A nanobody on the surface of Clostridium YjcQ

The surface that this nanobody covered on YjcQ, a Clostridium protein, was mostly helical, with a strand and loop alongside, and mixed hydrophobic side chains with charged and polar ones. All structures and changes in binding described here came from a computational model of the interface, and none was measured.

Target, possibly one domain of the protein: MGVSLLPLENDLLRLKILWELYQSLFNVCYYGEIQTQRYKIESDNISNVLAALYYLDNKGYINVRNTKEKDVLIIYIRSRGIDEIEDRWKRGNMLLFGSAYNNILVREVNNENSKD

Starting nanobody: QVQLVESGGGLVQAGGSLRLSCAVSGRTSEISYMGWFRQAPGKEREFVAGIGWLLLGSYVADSAKGRFTISRDNAKNSVYLQMDSLKPEDTALYYCAAILPGGVGNIRDPKDYSYWGQGTQVTVSS

Co-folded model of the target and the binder:
């Protein structure tokens, strides 16, 4: 572990990680791009990021696997992590986050980009 | 607390390349995601590419797949959009934007971005 973060800073780091993984899951589904589940972790904050990843893994929100390549991990968000990020979204600001969430799940097809 | 300045736009022939830069200053440690958007005359602002600040997961819009690449230079606090095989339909004002701390949203939705640059013009001649 590196230098300990404040509790709020730990919660924010965990949320950022879940959000990045949540978006990766849905980008493949909606845009047809093959996205690697492999992530190279930024080295100047690696201890805090690893602590957050292992915390989320231990909670069952994500799955983390090492690779043979230094500083590269395979990371998957699990259903419990998806539920957590969506629950926070619902509790936050429905005008801000609910609209964005609905656009991810509903958007498809043609040029009706202004539907919502 | 975060300022974004785009550069690298210009006039280029079809099939050519440009590299856009977004210089990021201020409290950069709190950024969640960076995105590039574009707006052509008479059209809505649309997502081009995005990149996660911590894990560097990147996403490119279907219209730019295989042609555009987004990257981040941690040492310079800069985000880049490498645009290759440019087409006239890529002509637009290109913006970089950031989602800040505590923000959770759709990286493709401009409404979820808190800070925006002024934009840099890209013009692709046929």
């Amino acid at each position: 572990m590196g230098v300990s973060l404040l509790p709020l800073e730990n919660d924010l780091l965990r949320l950022k990680i879940l959000w990045e993984l949540y978006q990766s899951l849905f980008n493949v589904c909606y845009y047809g791009e093959i996205q690697t589940q492999r992530y190279k972790i930024e080295s100047d904050n690696i201890s805090n990021v690893l602590a957050a990843l292992y915390y989320l893994d231990n909670k069952g929100y994500i799955n983390v696997r090492n690779t043979k390549e230094k500083d590269v991990l395979i990371i998957y968000i699990r259903s419990r992590g998806i539920d957590e990020i969506e629950d926070r979204w619902k509790r936050g600001n429905m005008l801000l986050f609910g609209s964005a969430y609905n656009n991810i799940l509903v958007r498809e097809v043609n040029n009706e980009n202004s539907k919502d | 607390q975060v300022q974004l300045v785009e550069s690298g736009g210009g006039l280029v022939q079809a099939g050519g390349s440009l590299r856009l830069s977004c210089a990021v200053s201020g409290r950069t440690s709190e950024i969640s995601y960076m995105g590039w958007f574009r707006q052509a005359p008479g059209k809505e602002r649309e997502f081009v590419a995005g990149i996660g600040w911590l894990l560097l997961g990147s996403y490119v819009a279907d219209s730019a797949k295989g042609r555009f690449t987004i990257s981040r230079d941690n040492a310079k606090n800069s985000v880049y959009l490498q645009m290759d095989s440019l087409k006239p339909e890529d002509t637009a004002l290109y913006y970089c934007a950031a989602i800040l701390p505590g923000g959770v949203g759709n990286i493709r939705d401009p409404k979820d971005y808190s800070y925006w640059g002024q934009g840099t013009q890209v013009t692709v001649s046929s």

Residues are numbered sequentially along each chain, without an antibody numbering scheme. Every substitution was in the binder, and each step was compared with the reference, the best design up to then.

The first step was G52D, at a CDR2 glycine that grazed target E20. The predicted association seemed to deteriorate, and the starting design remained the reference. No reliable pose emerged, but a carboxylate so near a glutamate would probably be both crowded and repelled.

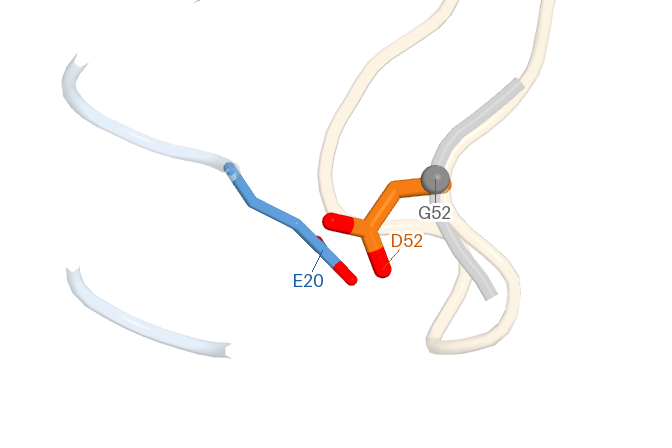
G52D overlaid on the earlier pose near target E20, with the old residue gray, the new one orange and target residues blue. Each close-up shows one of several predicted models, with close polar atoms joined by dashes; only those that persist from model to model count as bonds in the text.

L55V came next, with D112S. L55 in CDR2 lay against target E20, L21 and Y39 and hydrogen-bonded to E20 through its backbone, while D112 in CDR3 had no lasting contact. The model suggested that this binder might well bind less avidly. Its placement was uncertain, though valine may have been too short to replace leucine.

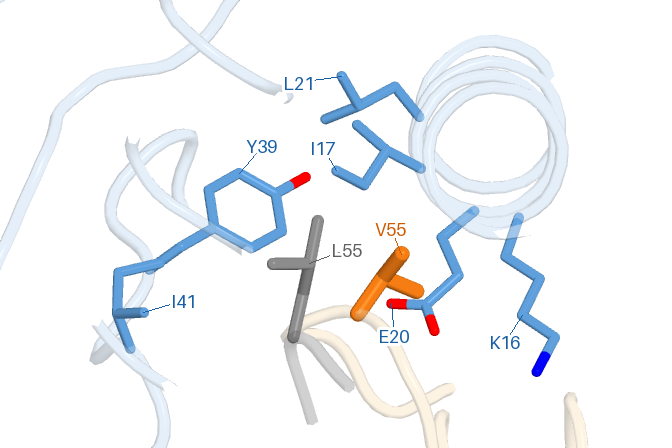
L55V overlaid on the earlier pose among target E20, L21 and Y39.

The same two positions were then changed by L55D and D112N. When these were introduced into the reference, predicted binding declined. The complex could not be modelled with confidence, but aspartate would have brought charge into a largely hydrophobic site beside target E20.

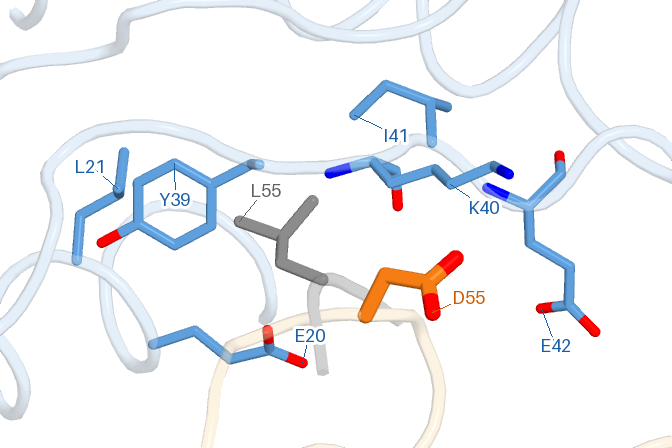
L55D overlaid on the earlier pose near target E20, L21 and Y39.

L55K altered that leucine alone, offering a positive charge to target E20. With it in place, the target was predicted to be engaged worse than by the reference. Again there was no dependable pose. Hydrophobic fit against target L21 and Y39 apparently mattered more than complementary charge.

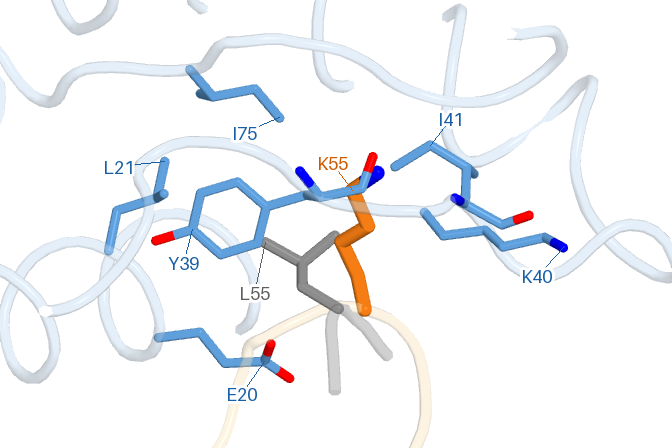
L55K overlaid on the earlier pose near target E20, L21 and Y39.

G57S added a hydroxyl-bearing side chain at a CDR2 position with no regular contact. Per the model, binding moved neither up nor down, and the reference was kept. The serine met target Y39, but the binder shifted, losing hydrogen bonds from Y59 to target S24 and from N74 to target E42. Gain and loss may have cancelled.

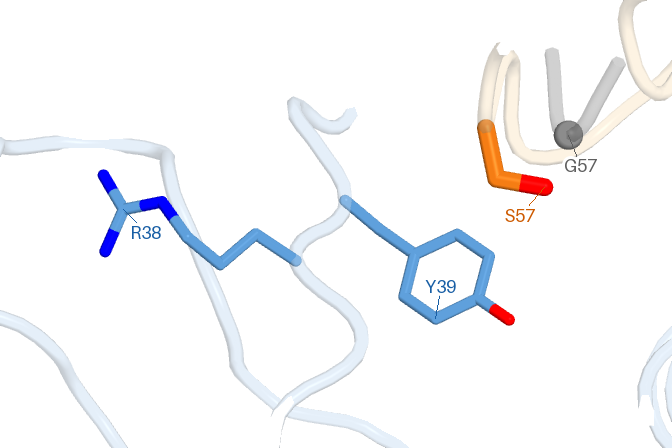
G57S beside target R38 and Y39.

G52R put a long, basic side chain on the glycine beside target E20. Were it adopted, the target was expected to be held more weakly. No convincing pose was found. Since both charges had fared poorly here, lack of room was the likelier explanation.

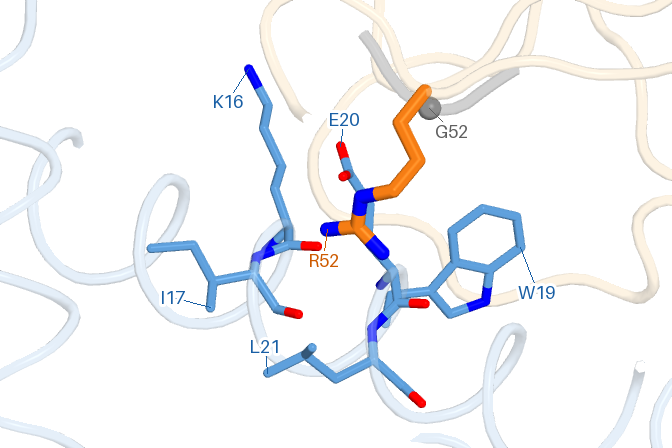
G52R overlaid on the earlier pose near target K16, W19 and E20.

L54E was paired with I99L. L54 in CDR2 rested on target K16 and made a backbone hydrogen bond to E20, while I99 in CDR3 only brushed target W19. The modelled association seemed to deteriorate. Without a trustworthy pose neither substitution could be blamed, although the glutamate risked repulsion from target E20.

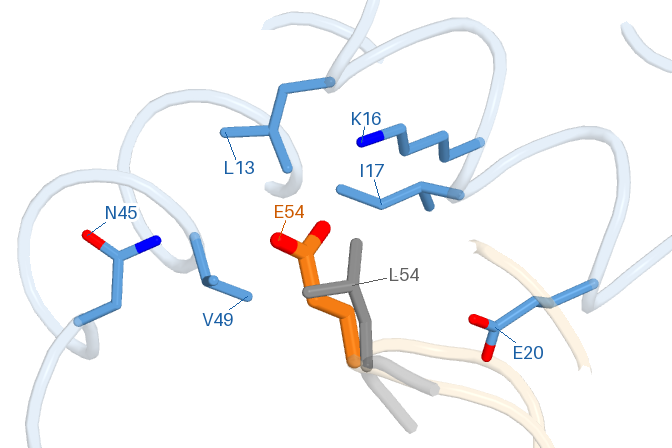
L54E overlaid on the earlier pose near target L13, K16, I17 and E20.

The next step combined S32V, V104G and R108Y. S32 in CDR1 scarcely reached target E20. In CDR3, V104 lay on target W19, I85 and F97, and R108 hydrogen-bonded to target N27 and Y31. The model suggested binding much as before, so the reference stood. V32 settled on target W19, G104 gave up most of the valine's contact, and Y108 lay against target N27 and Y31 without the hydrogen bonds, plausibly an even trade.

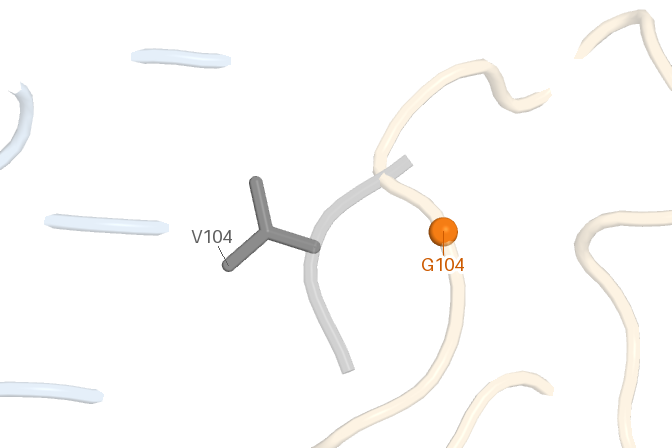
V104G, with the old binder overlaid on the new pose and no target residue close enough to draw.

G102P and G103A replaced adjacent CDR3 glycines, the first just touching target F97 and the second making no stable contact. When they were introduced, predicted binding held steady, and they were not retained. P102 met target L95 and A103 grazed W19, but binder V104 left target W19 and N74 lost its bond to target E42. The stiffer loop seemed merely to redistribute contacts.

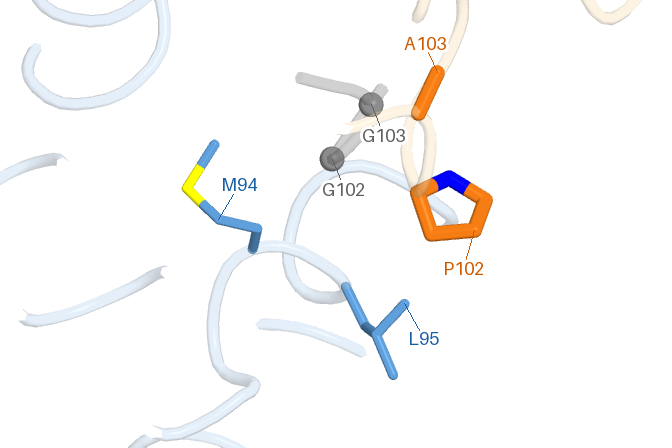
G102P and G103A near target M94 and L95, with the old binder overlaid on the new pose.

S32V was then tried alone, replacing the serine at the edge of target E20. With it in place, the target was engaged better in the model, and this design became the reference. V32 nestled against target K16 and W19, where a small hydrophobic group probably suited the lysine's aliphatic stem and the indole ring. The binder shifted, bringing L54 onto target L13 and the backbones of L56 and G57 into hydrogen bonds with target E20, although W53 lost its own. The valine's earlier companions had apparently masked its benefit.

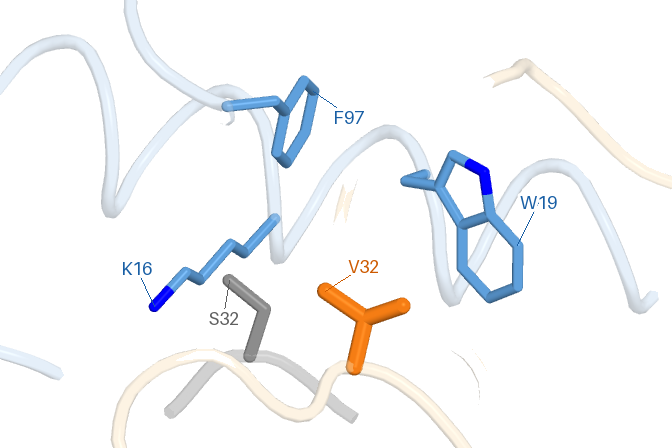
S32V among target K16, W19 and F97.

G57S returned together with P101L. G57 now bonded to target E20 through its backbone, and P101 in CDR3 rested on target F97. Per the model, binding moved upward, and both were carried forward. The pose shifted again, with S57 adding a side-chain hydrogen bond to target E20 and L101 reaching the hydrophobic patch of target L15, W19 and M94. Either could have helped, as the serine's earlier neutral result came from a different pose.

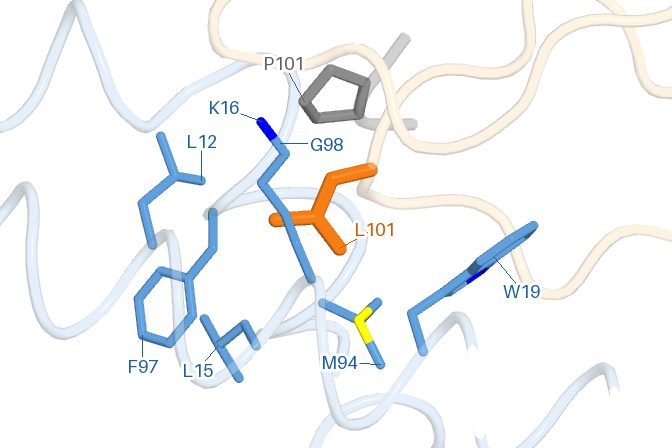
P101L among target L15, K16, W19 and M94.

L54V, V104G and G105V followed. L54 lay on target L13 and I17, V104 leaned on target W89, and the backbone of G105 bonded to target Q23. With these adopted, the target was expected to be held more tightly, and the variant became the reference. V54 kept its backbone bond to target E20 and fitted among L13, K16, I17 and V49. The G104 backbone bonded to target W19 and Q23, while V105 lay among target W19, Y22, Q23, F26 and W89 and bonded to N27 through its backbone. Moving the valine along CDR3 probably filled this aromatic patch better, though no substitution was isolated.

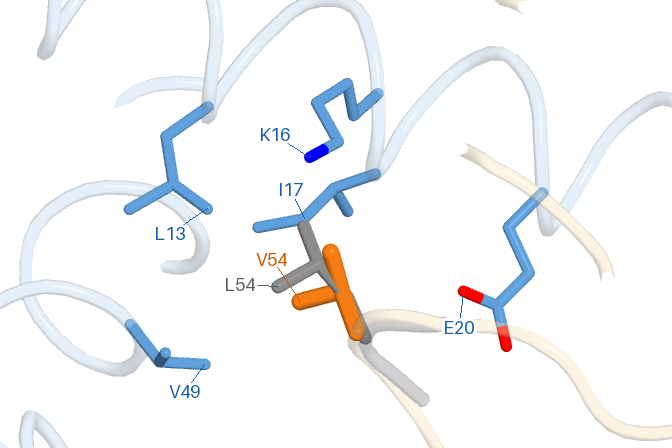
L54V among target L13, K16, I17, E20 and V49.

I31L, G52W and I107V touched all three CDRs. I31 made a backbone bond to target K16, G52 still skimmed target E20, and I107 contacted target Q23 and N27. The predicted association seemed to deteriorate. L31 kept its bond and W52 lay on target W19, E20 and Q23, but the binder shifted, V107 moved to target Y31, and V54 and L56 lost their backbone bonds to target E20. The tryptophan may have pried CDR2 away, consistent with a cramped position 52.

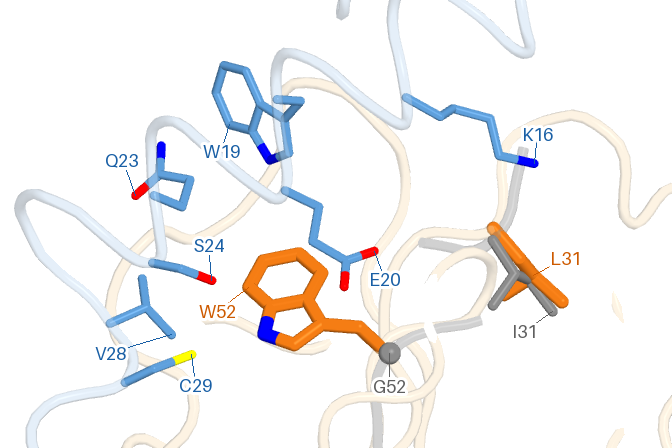
G52W and I31L near target K16, W19, E20 and Q23.

W53R replaced a CDR2 tryptophan that only lightly touched target K16 and E20. By the model's estimate, the binder might well bind just as before, and the reference was unchanged. R53 bonded to target E20 through its backbone, while V105 lost its bond to target N27. No salt bridge appeared, so the charge seemed to add little.

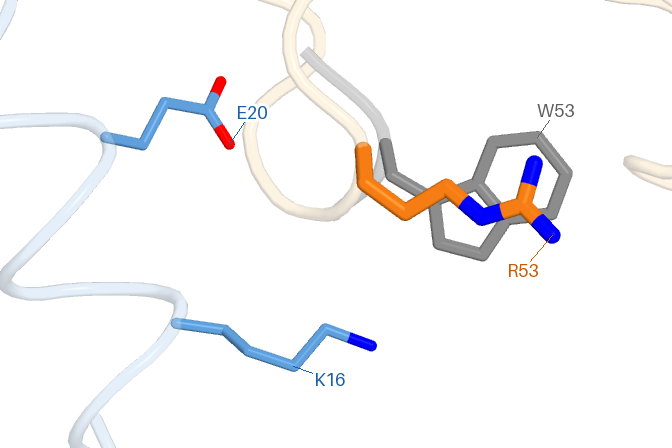
W53R beside target K16 and E20.

Y33F, L56G and R108Y came together. Y33 rested on target Q23, L56 lay against target E42 with its backbone bonded to E20, and R108 no longer had a consistent partner. When they were introduced, predicted binding held steady, and none was kept. In a shifted pose, F33 met target W19, G56 preserved the backbone bond, and Y108 hydrogen-bonded to target N27, perhaps offsetting the leucine's lost packing.

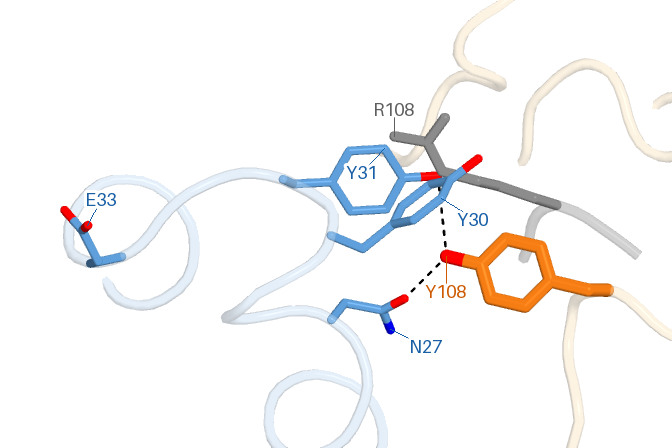
R108Y near target N27, Y30 and Y31.

L101I and N106F altered CDR3, where L101 contacted target L15, K16, W19 and M94, and N106 lay on target F26. With both in place, the target was engaged about as well in the model as by the reference, which stayed. I101 retained target L15 and W19, and F106 remained on F26. Those contacts apparently tolerated a change of shape.

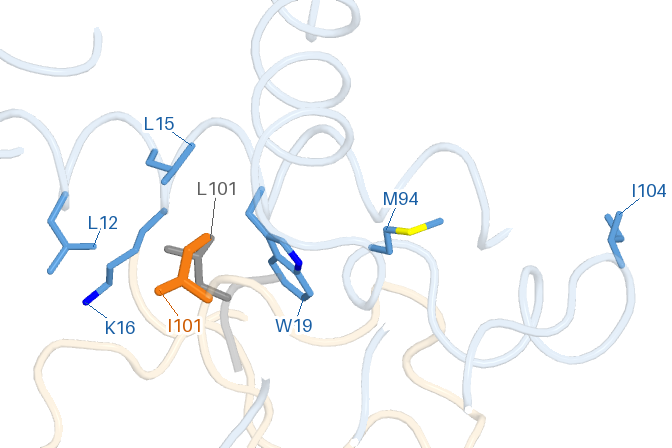
L101I near target L15, K16, W19 and M94.

L55D was now made alone, at the leucine still seated on target E20, L21 and Y39. Per the model, binding moved sharply downward. No credible pose remained. The loss belonged to this substitution, most likely because it exchanged hydrophobic packing for a buried charge beside a glutamate.

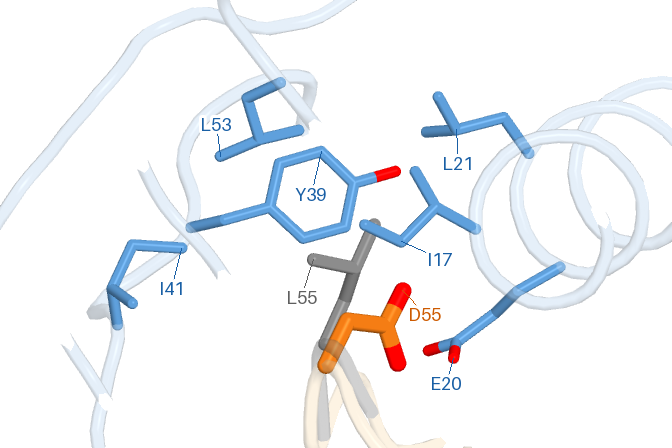
L55D overlaid on the earlier pose near target E20, L21 and Y39.

T28L, L55V and N106L changed that same leucine, a CDR1 threonine grazing target K16, and the asparagine on target F26. Were they adopted, the target was expected to be held far more weakly. L28 remained marginal and L106 moved to target Y30. V55 kept target E20 and Y39 and reached I41 but lost L21, and neighbouring L56 lost its backbone bond to target E20. The shorter side chain was a likely culprit, although valine was never tested alone here.

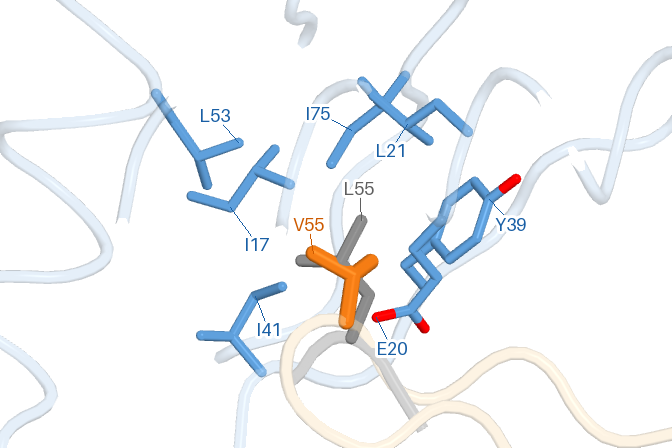
L55V among target E20, L21, Y39 and I41.

The best design overall carried S32V, L54V, G57S, P101L, V104G and G105V. Its predicted binding was far better than that of the start, with moderate confidence in the modelled interface.

Final nanobody: QVQLVESGGGLVQAGGSLRLSCAVSGRTSEIVYMGWFRQAPGKEREFVAGIGWVLLSSYVADSAKGRFTISRDNAKNSVYLQMDSLKPEDTALYYCAAILLGGGVNIRDPKDYSYWGQGTQVTVSS

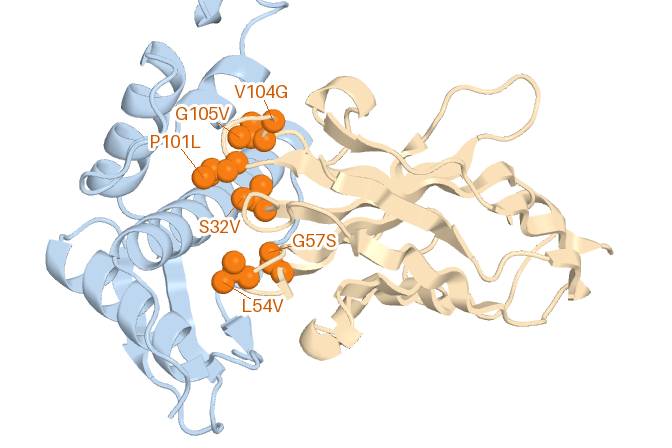
The final complex, with the target pale blue, the binder pale orange and side chains that differ from the start as orange spheres.

The predictions favored a binder that cradled target E20 with the backbone of positions 54 to 57, joined by a serine hydroxyl at 57. They favored leucine at 55 against target L21 and Y39, an aliphatic residue at 54 toward target L13 and I17, and glycine at 52. Around target W19 they favored valine at 32, leucine or isoleucine at 101, and glycine at 104 followed by valine at 105, reaching target Y22, F26 and W89. Binder positions 33, 53 and 108 appeared more forgiving. The changes to avoid were any enlargement of position 52, a charged or shorter side chain at 55, and probably an acid at 54.